Tuning an antibody against a bacterial thioredoxin domain-containing protein

The target was a bacterial thioredoxin domain-containing protein: MIPDYTESNFAGIEHGNGVAVIRFHAPWCEPCRRSEHLFDEAVTLFPAAVRAGKVNVMQAPVLAAKYAVWGLPVVLIFKDGREFARISGPQTASVFGEAVHDALL

The starting antibody Fv, numbered sequentially along each chain, was: VH: EVQLQQSGTVLARPGTSVKMSCKASGYTFANYLIHWVKQRPGQGLEWIGSIYPLKGFINYKQKFKGKAKLTAVTSASTAYMEVNSLTNEDSAVYYCTRMEMFRGFDYWGQGTLVTVSA VL: DIQMTQTTSSLSASLGDRVTIGCRASQDITGNLNWYQQKPDGAVRLLIYYATSLQSGVPSRFSGSGSGTHFSLTISNLEQEDIGTYFCHQIDGIPLTFGSGTKLEIK

Folding the sequences together gives this model.
């Protein structure tokens, strides 16, 4: 189960260590719905130490504004609590995997 | 009805500063981003930056960092932009515009004309 | 920075024509593209958001298409009020960038 984040529980990502992979999406976003399975599949292949999460921007508009998430879908990769990379649009598991590999180096 | 009313035309001298305003009505001001866009005479549109009034989050296009300063006064439903060290290159119409998250700039002010001349 | 290219700087067309304006992004932006109309008096309005969605209050003769890197705005049944300059605009990445604009004139 990939956890859902809002402003109320995102502090662990922003103040934590290591790599976290956070997908921003919305219920009305059709590319988000079509591509969710690609992200879910990619998460199953991440090393156990890598955290994964989802943010519904309709439930967390302040997080979306904070990270300038103005287009969807987007995946932000955090390293030691700071944005390391962002990946726009529907992408395959290999794209996420490469980005996670880069963040772990 | 959502409206963004901008301050009037400014005639300025080189080396001075101008502070222009964008007063919002018809919606909850703090909850929406305000963006600023520059258009030189006969030219296209250039994004300057944005402010999220509720939390004060600000983003600038790199060339405008230190050149433009965005502020907002939530109690007055007003966003401001100050442009310093004016040169002829700053002569333009400056628009404020509201961004509904993920839908672009849905409402625009009428523009503020700034003319910089010796 | 994401470059937005509108290779056609101006178009002339007749009333009733079908006009298509193109826009190309320098990288895949999915559907994070909007279209704006600037009237001759300087007034700007949003026409199309998320590449294909018609903004409320915009006539249905306007339509958007495309995804990824290639996008089009189509005006069917051109009317006199459609005179103006049309800009594409990406919101996928910072800085936000506009195309250079396509000026539409009625001959």
């Amino acid at each position: 189960m990939i956890p859902d984040y809002t402003e109320s529980n995102f502090a662990g990502i922003e103040h934590g260590n290591g790599v976290a992979v956070i997908r921003f999406h919305a219920p009305w976003c059709e590319p988000c719905r079509r591509s969710e399975h690609l992200f879910d599949e990619a998460v199953t292949l991440f090393p156990a130490a890598v955290r994964a999460g989802k943010v519904n921007v309709m439930q967390a508009p302040v997080l979306a504004a904070k990270y300038a998430v103005w287009g969807l879908p987007v995946v932000l990769i955090f390293k030691d609590g700071r944005e390391f990379a962002r990946i726009s649009g529907p992408q395959t598991a290999s794209v996420f995997g490469e980005a996670v590999h880069d963040a772990l180096l | 009805e959502v409206q963004l009313q901008q301050s009037g035309t400014v005639l300025a001298r080189p080396g001075t500063s101008v502070k222009m305003s964008c007063k919002a009505s018809g919606y909850t001001f703090a909850n929406y981003l305000i963006h600023w866009v520059k258009q030189r005479p006969g030219q296209g549109l250039e994004w300057i930056g944005s402010i999220y009034p509720l939390k004060g989050f600000i983003n600038y296009k790199q060339k405008f960092k230190g050149k433009a300063k965005l502020t907002a006064v939530t109690s007055a439903s007003t966003a401001y932009m100050e442009v310093n060290s004016l040169t002829n290159e700053d002569s333009a119409v400056y628009y404020c515009t509201r961004m509904e998250m993920f839908r672009g700039f849905d409402y625009w002010g009428q523009g503020t004309l700034v003319t910089v001349s010796a | 920075d994401i470059q937005m290219t509108q290779t056609t700087s101006s178009l002339s067309a007749s009333l009733g024509d079908r006009v298509t304006i193109g826009c190309r992004a320098s990288q895949d932006i999915t559907g994070n593209l909007n279209w704006y109309q600037q009237k001759p008096d300087g007034a700007v309005r949003l026409l199309i958001y998320y590449a294909t969605s018609l903004q409320s209050g915009v006539p249905s003769r306007f339509s958007g298409s495309g995804s990824g890197t290639h996008f089009s705005l189509t005006i069917s049944n051109l009317e006199q009020e459609d005179i103006g300059t049309y800009f594409c605009h990406q919101i996928d990445g910072i800085p936000l960038t506009f195309g250079s604009g396509t000026k539409l004139e009625i001959k």

All the structures and binding effects here were computed, and it would take experiments to confirm them.

We began with heavy M101→L in CDR-H3, where the methionine only grazed target A64, A65, V69 and W70. By the model's reckoning, this variant was about as good a binder as its parent, the starting design, which we kept. The leucine just brushed target P61 and W70, so one loosely engaged hydrophobic side chain had apparently replaced another.

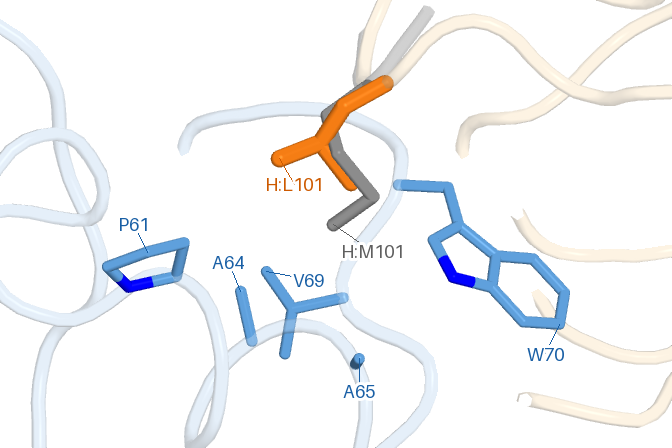
Heavy M101→L near target P61, A64, A65, V69 and W70, with the old side chain gray, the new one orange and the target's residues blue. In every panel, a dashed line is a polar contact in that particular model; only those that persist from model to model count as bonds in the text.

Next came heavy L33→Y in CDR-H1, where the leucine lay against target W70. Due to this change, the predicted interaction was greatly reinforced, and the variant became the parent. The tyrosine kept W70, reached target A65 and hydrogen-bonded to its backbone, while heavy N59 also settled against W70. Tyrosine probably suited the spot because its ring could cover a nonpolar surface while its hydroxyl found a polar partner.

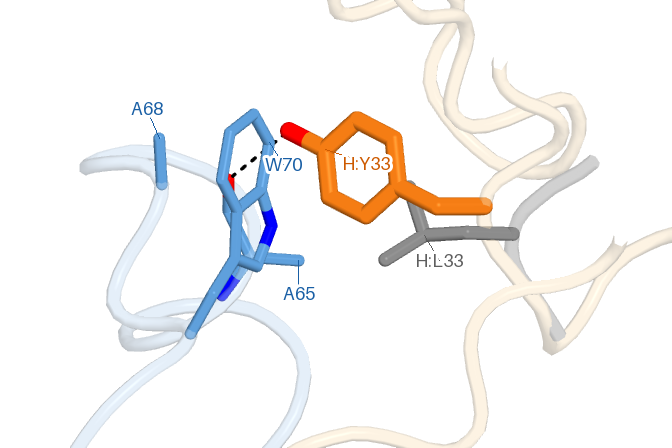
Heavy L33→Y with target A65, A68 and W70.

In CDR-L1 we tried light T30→D, replacing a threonine that rested on target G89 and P90. Per the model, binding moved downward, and the parent stayed. The aspartate lay against target P31 and P90 and no longer met G89. Prolines offer a carboxylate no hydrogen-bond donor, so the charge may have been poorly accommodated.

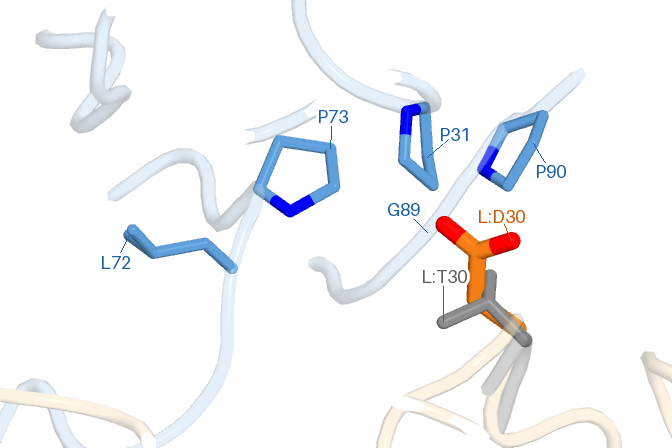
Light T30→D with target P31, G89 and P90.

Heavy Y33→R replaced the tyrosine that touched target A65 and W70 and bonded to the A65 backbone. Owing to this change, the modelled complex weakened sharply, and we kept the tyrosine. The model could not place this variant reliably, so there were no contacts to read. Plausibly a flexible, charged arginine fitted badly where leucine and tyrosine had supplied hydrophobic surface.

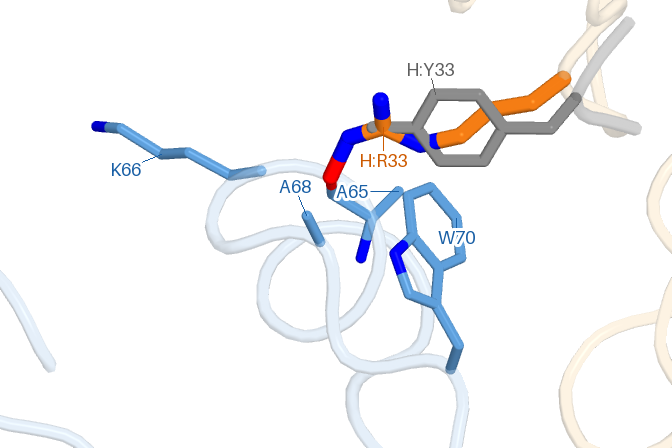
Heavy Y33→R with target A65, K66, A68 and W70.

We then combined heavy F57→V with heavy M101→L. In CDR-H2, F57 covered V62, A65 and K66 on a target helix, while M101 skimmed target P61, A64, A65 and V69. By the model's reckoning, the variant was a far weaker binder than the parent and was dropped. It had no trustworthy bound structure. Since M101→L had been harmless earlier, suspicion fell on the short valine, though that change was not tested alone.

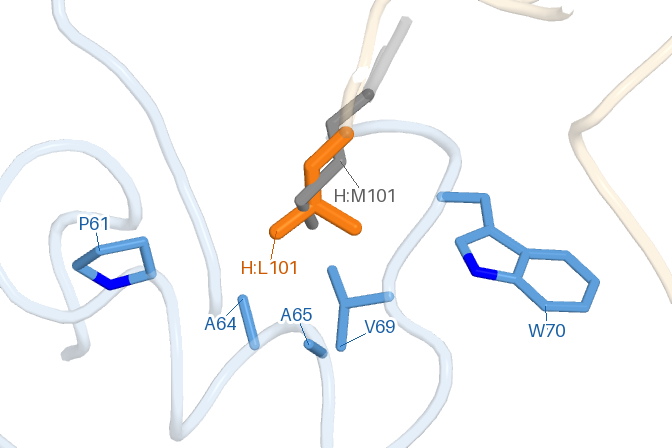
Heavy M101→L with target P61, A64, A65, V69 and W70.

Light L96→P altered a CDR-L3 residue that leaned on target W70. Due to the change, the computed interaction was reinforced, and this became the parent. Proline touched the same tryptophan, so the contacts did not explain the gain. Its ring restricts the backbone and may have steadied the loop.

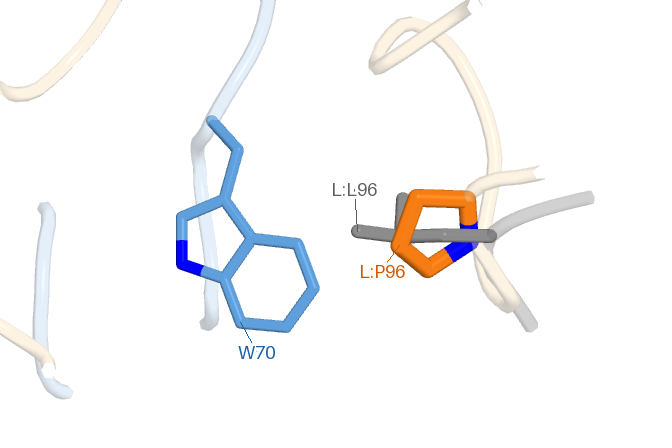
Light L96→P with target W70.

The next variant paired heavy Y32→F with heavy M101→L. Y32, in CDR-H1, had no lasting contact with the target, and M101 now rested on target A64 and W70. Per the model, binding moved upward, and both changes were carried forward.

F32 still made no lasting contact, but L101 nestled against target V57, W70 and L72. Heavy F102 shifted from packing on target V57, V69 and W70 toward target C29 and P31, and light I91 picked up target G71. The two CDR-H3 side chains may have shared this hydrophobic surface more effectively, but neither change could be credited alone.

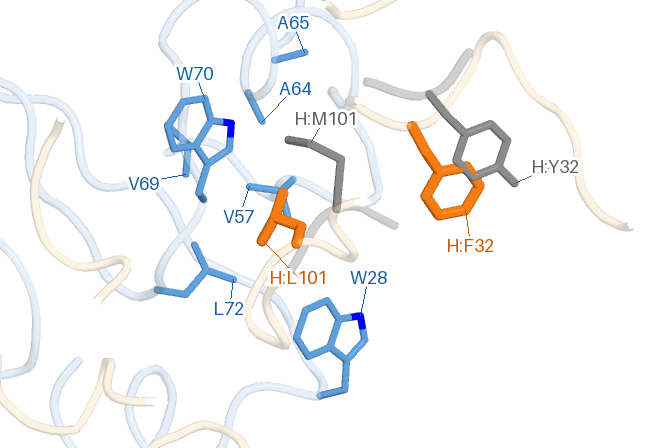
Heavy Y32→F and M101→L with target W28, V57, W70 and L72.

Then came heavy F102→T. The phenylalanine touched target W28, C29, P31 and L72, and its backbone hydrogen-bonded to that of target W70. With this change, the modelled complex stayed about as stable as before, and the parent was retained. Threonine met target W28, W70 and L72, and heavy L101 let go of V57 and L72. Meanwhile light N32 gained target G71 and a hydrogen bond to the L72 backbone, which perhaps made up for the missing ring.

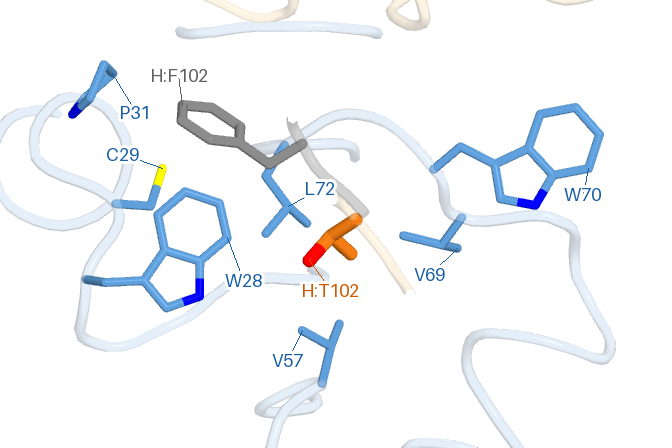
Heavy F102→T with target W28, C29, P31, W70 and L72.

Heavy Y52→L changed a CDR-H2 tyrosine that sat against target A65. By the model's reckoning, this was a much weaker binder than the parent, and we set it aside. Leucine hardly reached A65, heavy F57 lost target V62, and L101 lost target V57 and L72. A branched side chain apparently could not stand in for a flat ring against the helix.

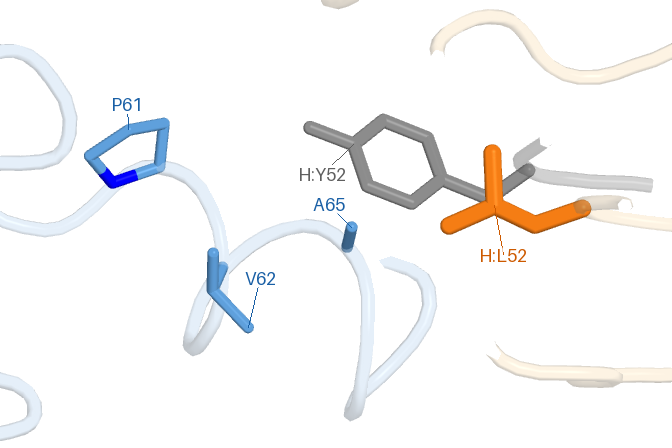
Heavy Y52→L with target P61, V62 and A65.

We next made heavy F57→W together with heavy F102→I. F57 lay across target V62, A65 and K66, while F102 met target W28, C29, P31 and L72 and shared a backbone hydrogen bond with W70. Due to the pair, the predicted interaction was badly undermined, and the parent stood.

Tryptophan kept the helix contacts. Isoleucine kept W28, L72 and the hydrogen bond but lost C29 and P31, and heavy N59 came off target W70. The tolerated threonine had also lost C29 and P31, so the contacts gave no clear explanation.

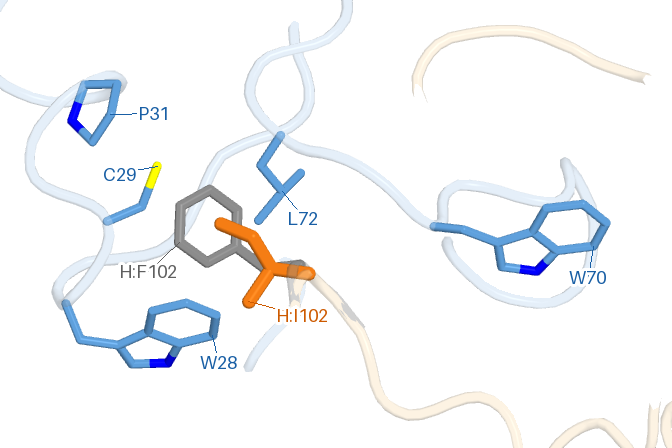
Heavy F102→I with target W28, C29, P31, W70 and L72.

Light D92→F replaced a CDR-L3 aspartate that touched target S88 and hydrogen-bonded to it through its own backbone. Per the model, binding moved steeply downward, so the aspartate stayed. Phenylalanine spread over target G71, L72, S88 and G89, but the hydrogen bond disappeared and heavy L101 lost target V57 and L72. The added nonpolar bulk probably disturbed the fit more than it helped.

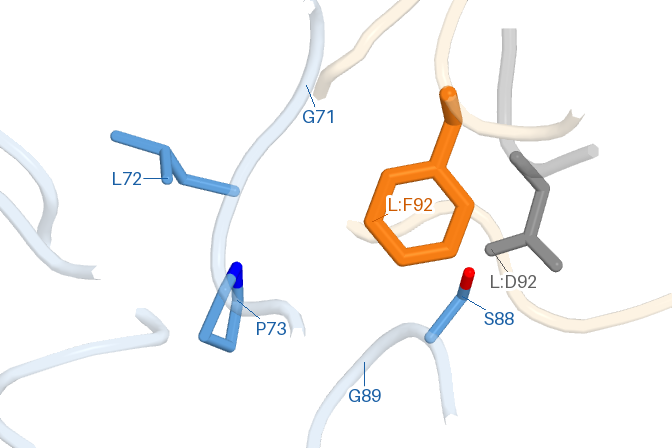
Light D92→F with target G71, L72, S88 and G89.

Another variant joined heavy N59→Y, in CDR-H2, to light D28→E, in CDR-L1. N59 rested on target W70, and D28 only brushed target Q91. Owing to these changes, the modelled complex weakened greatly, and neither was kept. Y59 touched target A68 and W70 and hydrogen-bonded to the backbone of K66 and A68, while E28 made no stable contact. Heavy L101 again left target V57 and L72. The new bonds may have come at the expense of fit elsewhere, though the two changes could not be separated.

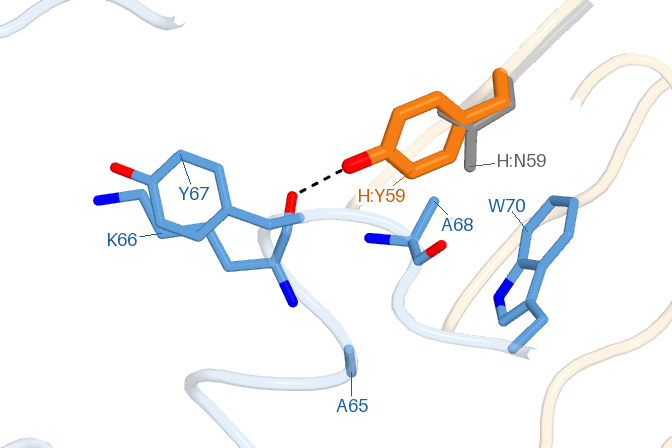
Heavy N59→Y with target K66, A68 and W70.

We tried light N32→I in CDR-L1, where the asparagine hovered at the edge of target G71, L72, S88 and G89. By the model's reckoning, the variant bound far more weakly than the parent and was discarded. Isoleucine pressed on G71, and heavy L101 lost its hold on target V57 and L72. Asparagine had hydrogen-bonded to the L72 backbone in some other designs, which suggested that this spot suited a small polar amide better than a branched hydrocarbon.

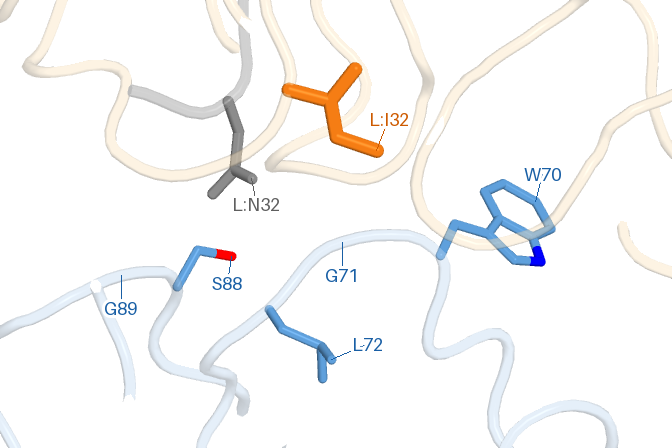
Light N32→I with target G71, L72, S88 and G89.

Heavy S50→D changed a CDR-H2 serine tucked against target W70. Due to this change, the computed interaction was severely undermined, and we kept the serine. Aspartate still touched W70, but heavy N59 no longer did, and L101 moved from target V57 and L72 toward P61. The likely cost was burying a charge beside the tryptophan with nothing to balance it.

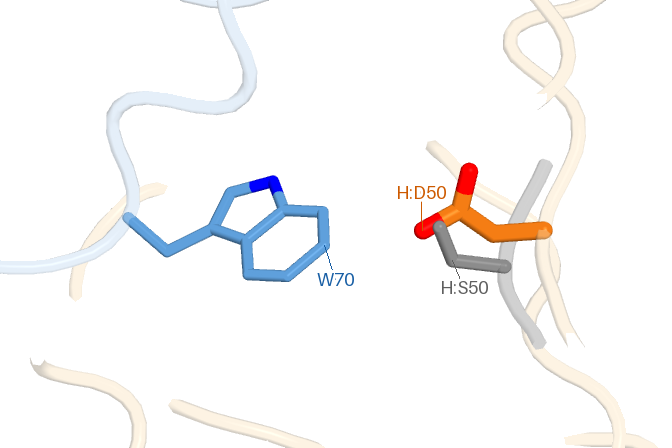
Heavy S50→D with target W70.

Heavy Y52→G removed the side chain that lay on target A65. Per the model, binding moved far downward, and the parent remained. No dependable bound arrangement emerged. Glycine would have left the helix uncovered and might also have loosened the loop.

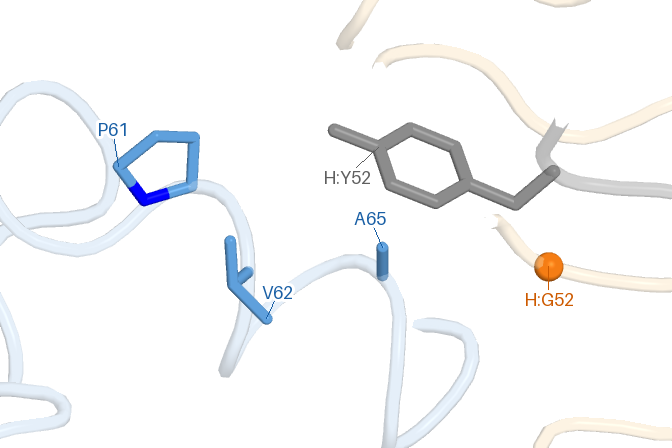
Heavy Y52→G with target P61, V62 and A65.

We then made heavy F57→W by itself, at the ring covering target V62, A65 and K66. After this change, the modelled complex held about as well as before, and the parent was unchanged. Tryptophan covered the same residues, although heavy K55 lost target V62. Either aromatic seemed to serve, which pointed to F102→I, alone or in combination, as the trouble in the earlier pair. Heavy L101 lost target V57 and L72 here too, so that recurring shift could not by itself explain the weaker predictions.

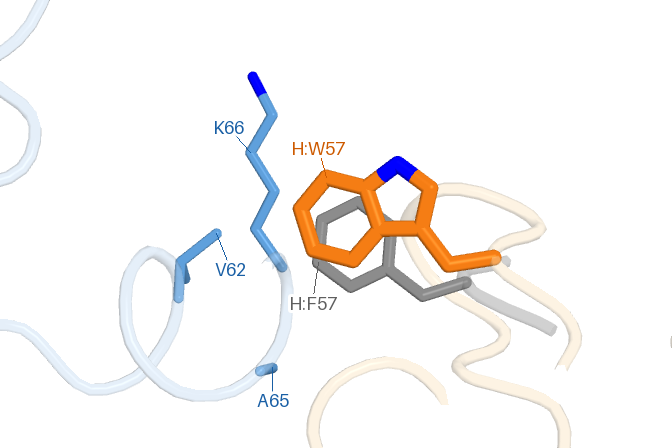
Heavy F57→W with target V62, A65 and K66.

Heavy L101→D was combined with light D92→L. L101 sat among target V57, W70 and L72, and D92 touched and hydrogen-bonded to target S88. By the model's reckoning, the variant was a weaker binder than the parent and was not kept. D101 made no lasting contact, and heavy F102 lost its backbone bond to W70. Light L92 touched target G71, L72 and S88 without the hydrogen bond. A charge facing a hydrophobic patch and the loss of a polar link were both plausible causes.

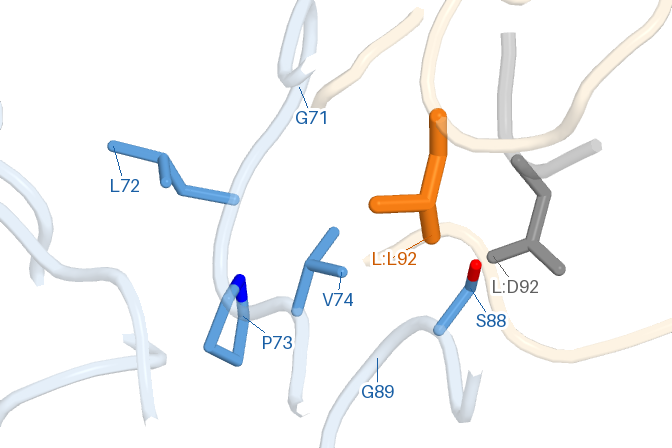
Light D92→L with target G71, L72, S88 and G89.

Heavy Y52→F removed the hydroxyl from the ring resting on target A65. With this change, the predicted interaction was essentially undisturbed, and the parent stayed. Phenylalanine lay on A65 as tyrosine had. Alongside the leucine and glycine variants, this suggested that the ring mattered and the hydroxyl was dispensable.

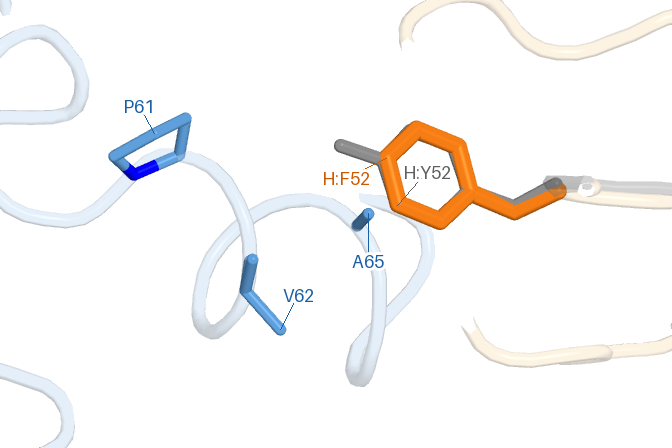
Heavy Y52→F with target P61, V62 and A65.

The best design overall carried heavy Y32→F, L33→Y and M101→L with light L96→P. It was predicted to bind far better than the start, with a confidently modelled interface.

Its sequence was: VH: EVQLQQSGTVLARPGTSVKMSCKASGYTFANFYIHWVKQRPGQGLEWIGSIYPLKGFINYKQKFKGKAKLTAVTSASTAYMEVNSLTNEDSAVYYCTRMELFRGFDYWGQGTLVTVSA VL: DIQMTQTTSSLSASLGDRVTIGCRASQDITGNLNWYQQKPDGAVRLLIYYATSLQSGVPSRFSGSGSGTHFSLTISNLEQEDIGTYFCHQIDGIPPTFGSGTKLEIK

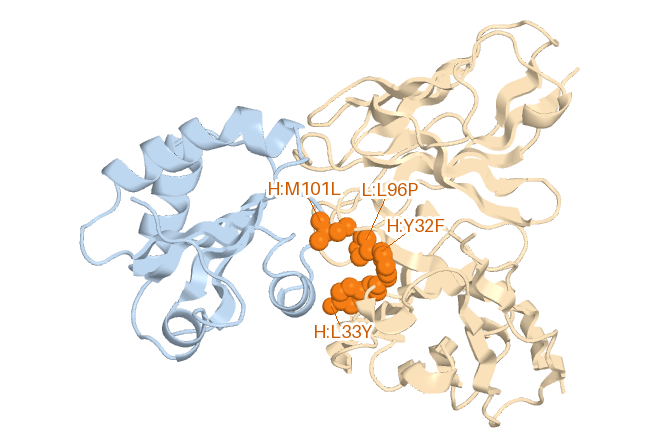
The final complex, with the target pale blue, the binder pale orange and the side chains that differ from the start as orange spheres.

So what did this target want? The predictions favored, above all, an uncharged enclosure for target W70, built from heavy Y33, H35, W47, S50, N59, M99 and L101 with light I94 and P96. Within it, they preferred tyrosine at heavy 33, which also bonded to the target A65 backbone, a small serine at heavy 50 and proline at light 96. Along the helix bearing target V62, A65 and K66, they favored aromatic rings: tyrosine or phenylalanine at heavy 52, and phenylalanine or tryptophan at heavy 57. Leucine at heavy 101 suited the patch around target V57 and L72, while heavy 102 accepted phenylalanine or threonine.

Toward target G71 and S88 through P90, the predictions favored keeping the compact polar residues light T30, N32 and D92. They argued against introducing charge at heavy 33, heavy 50 or light 30, removing the ring at heavy 52, and adding hydrophobic bulk at light 32 or 92. Valine at heavy 57, tyrosine at heavy 59, aspartate at heavy 101 and isoleucine at heavy 102 were also suspect, although each appeared only alongside another change.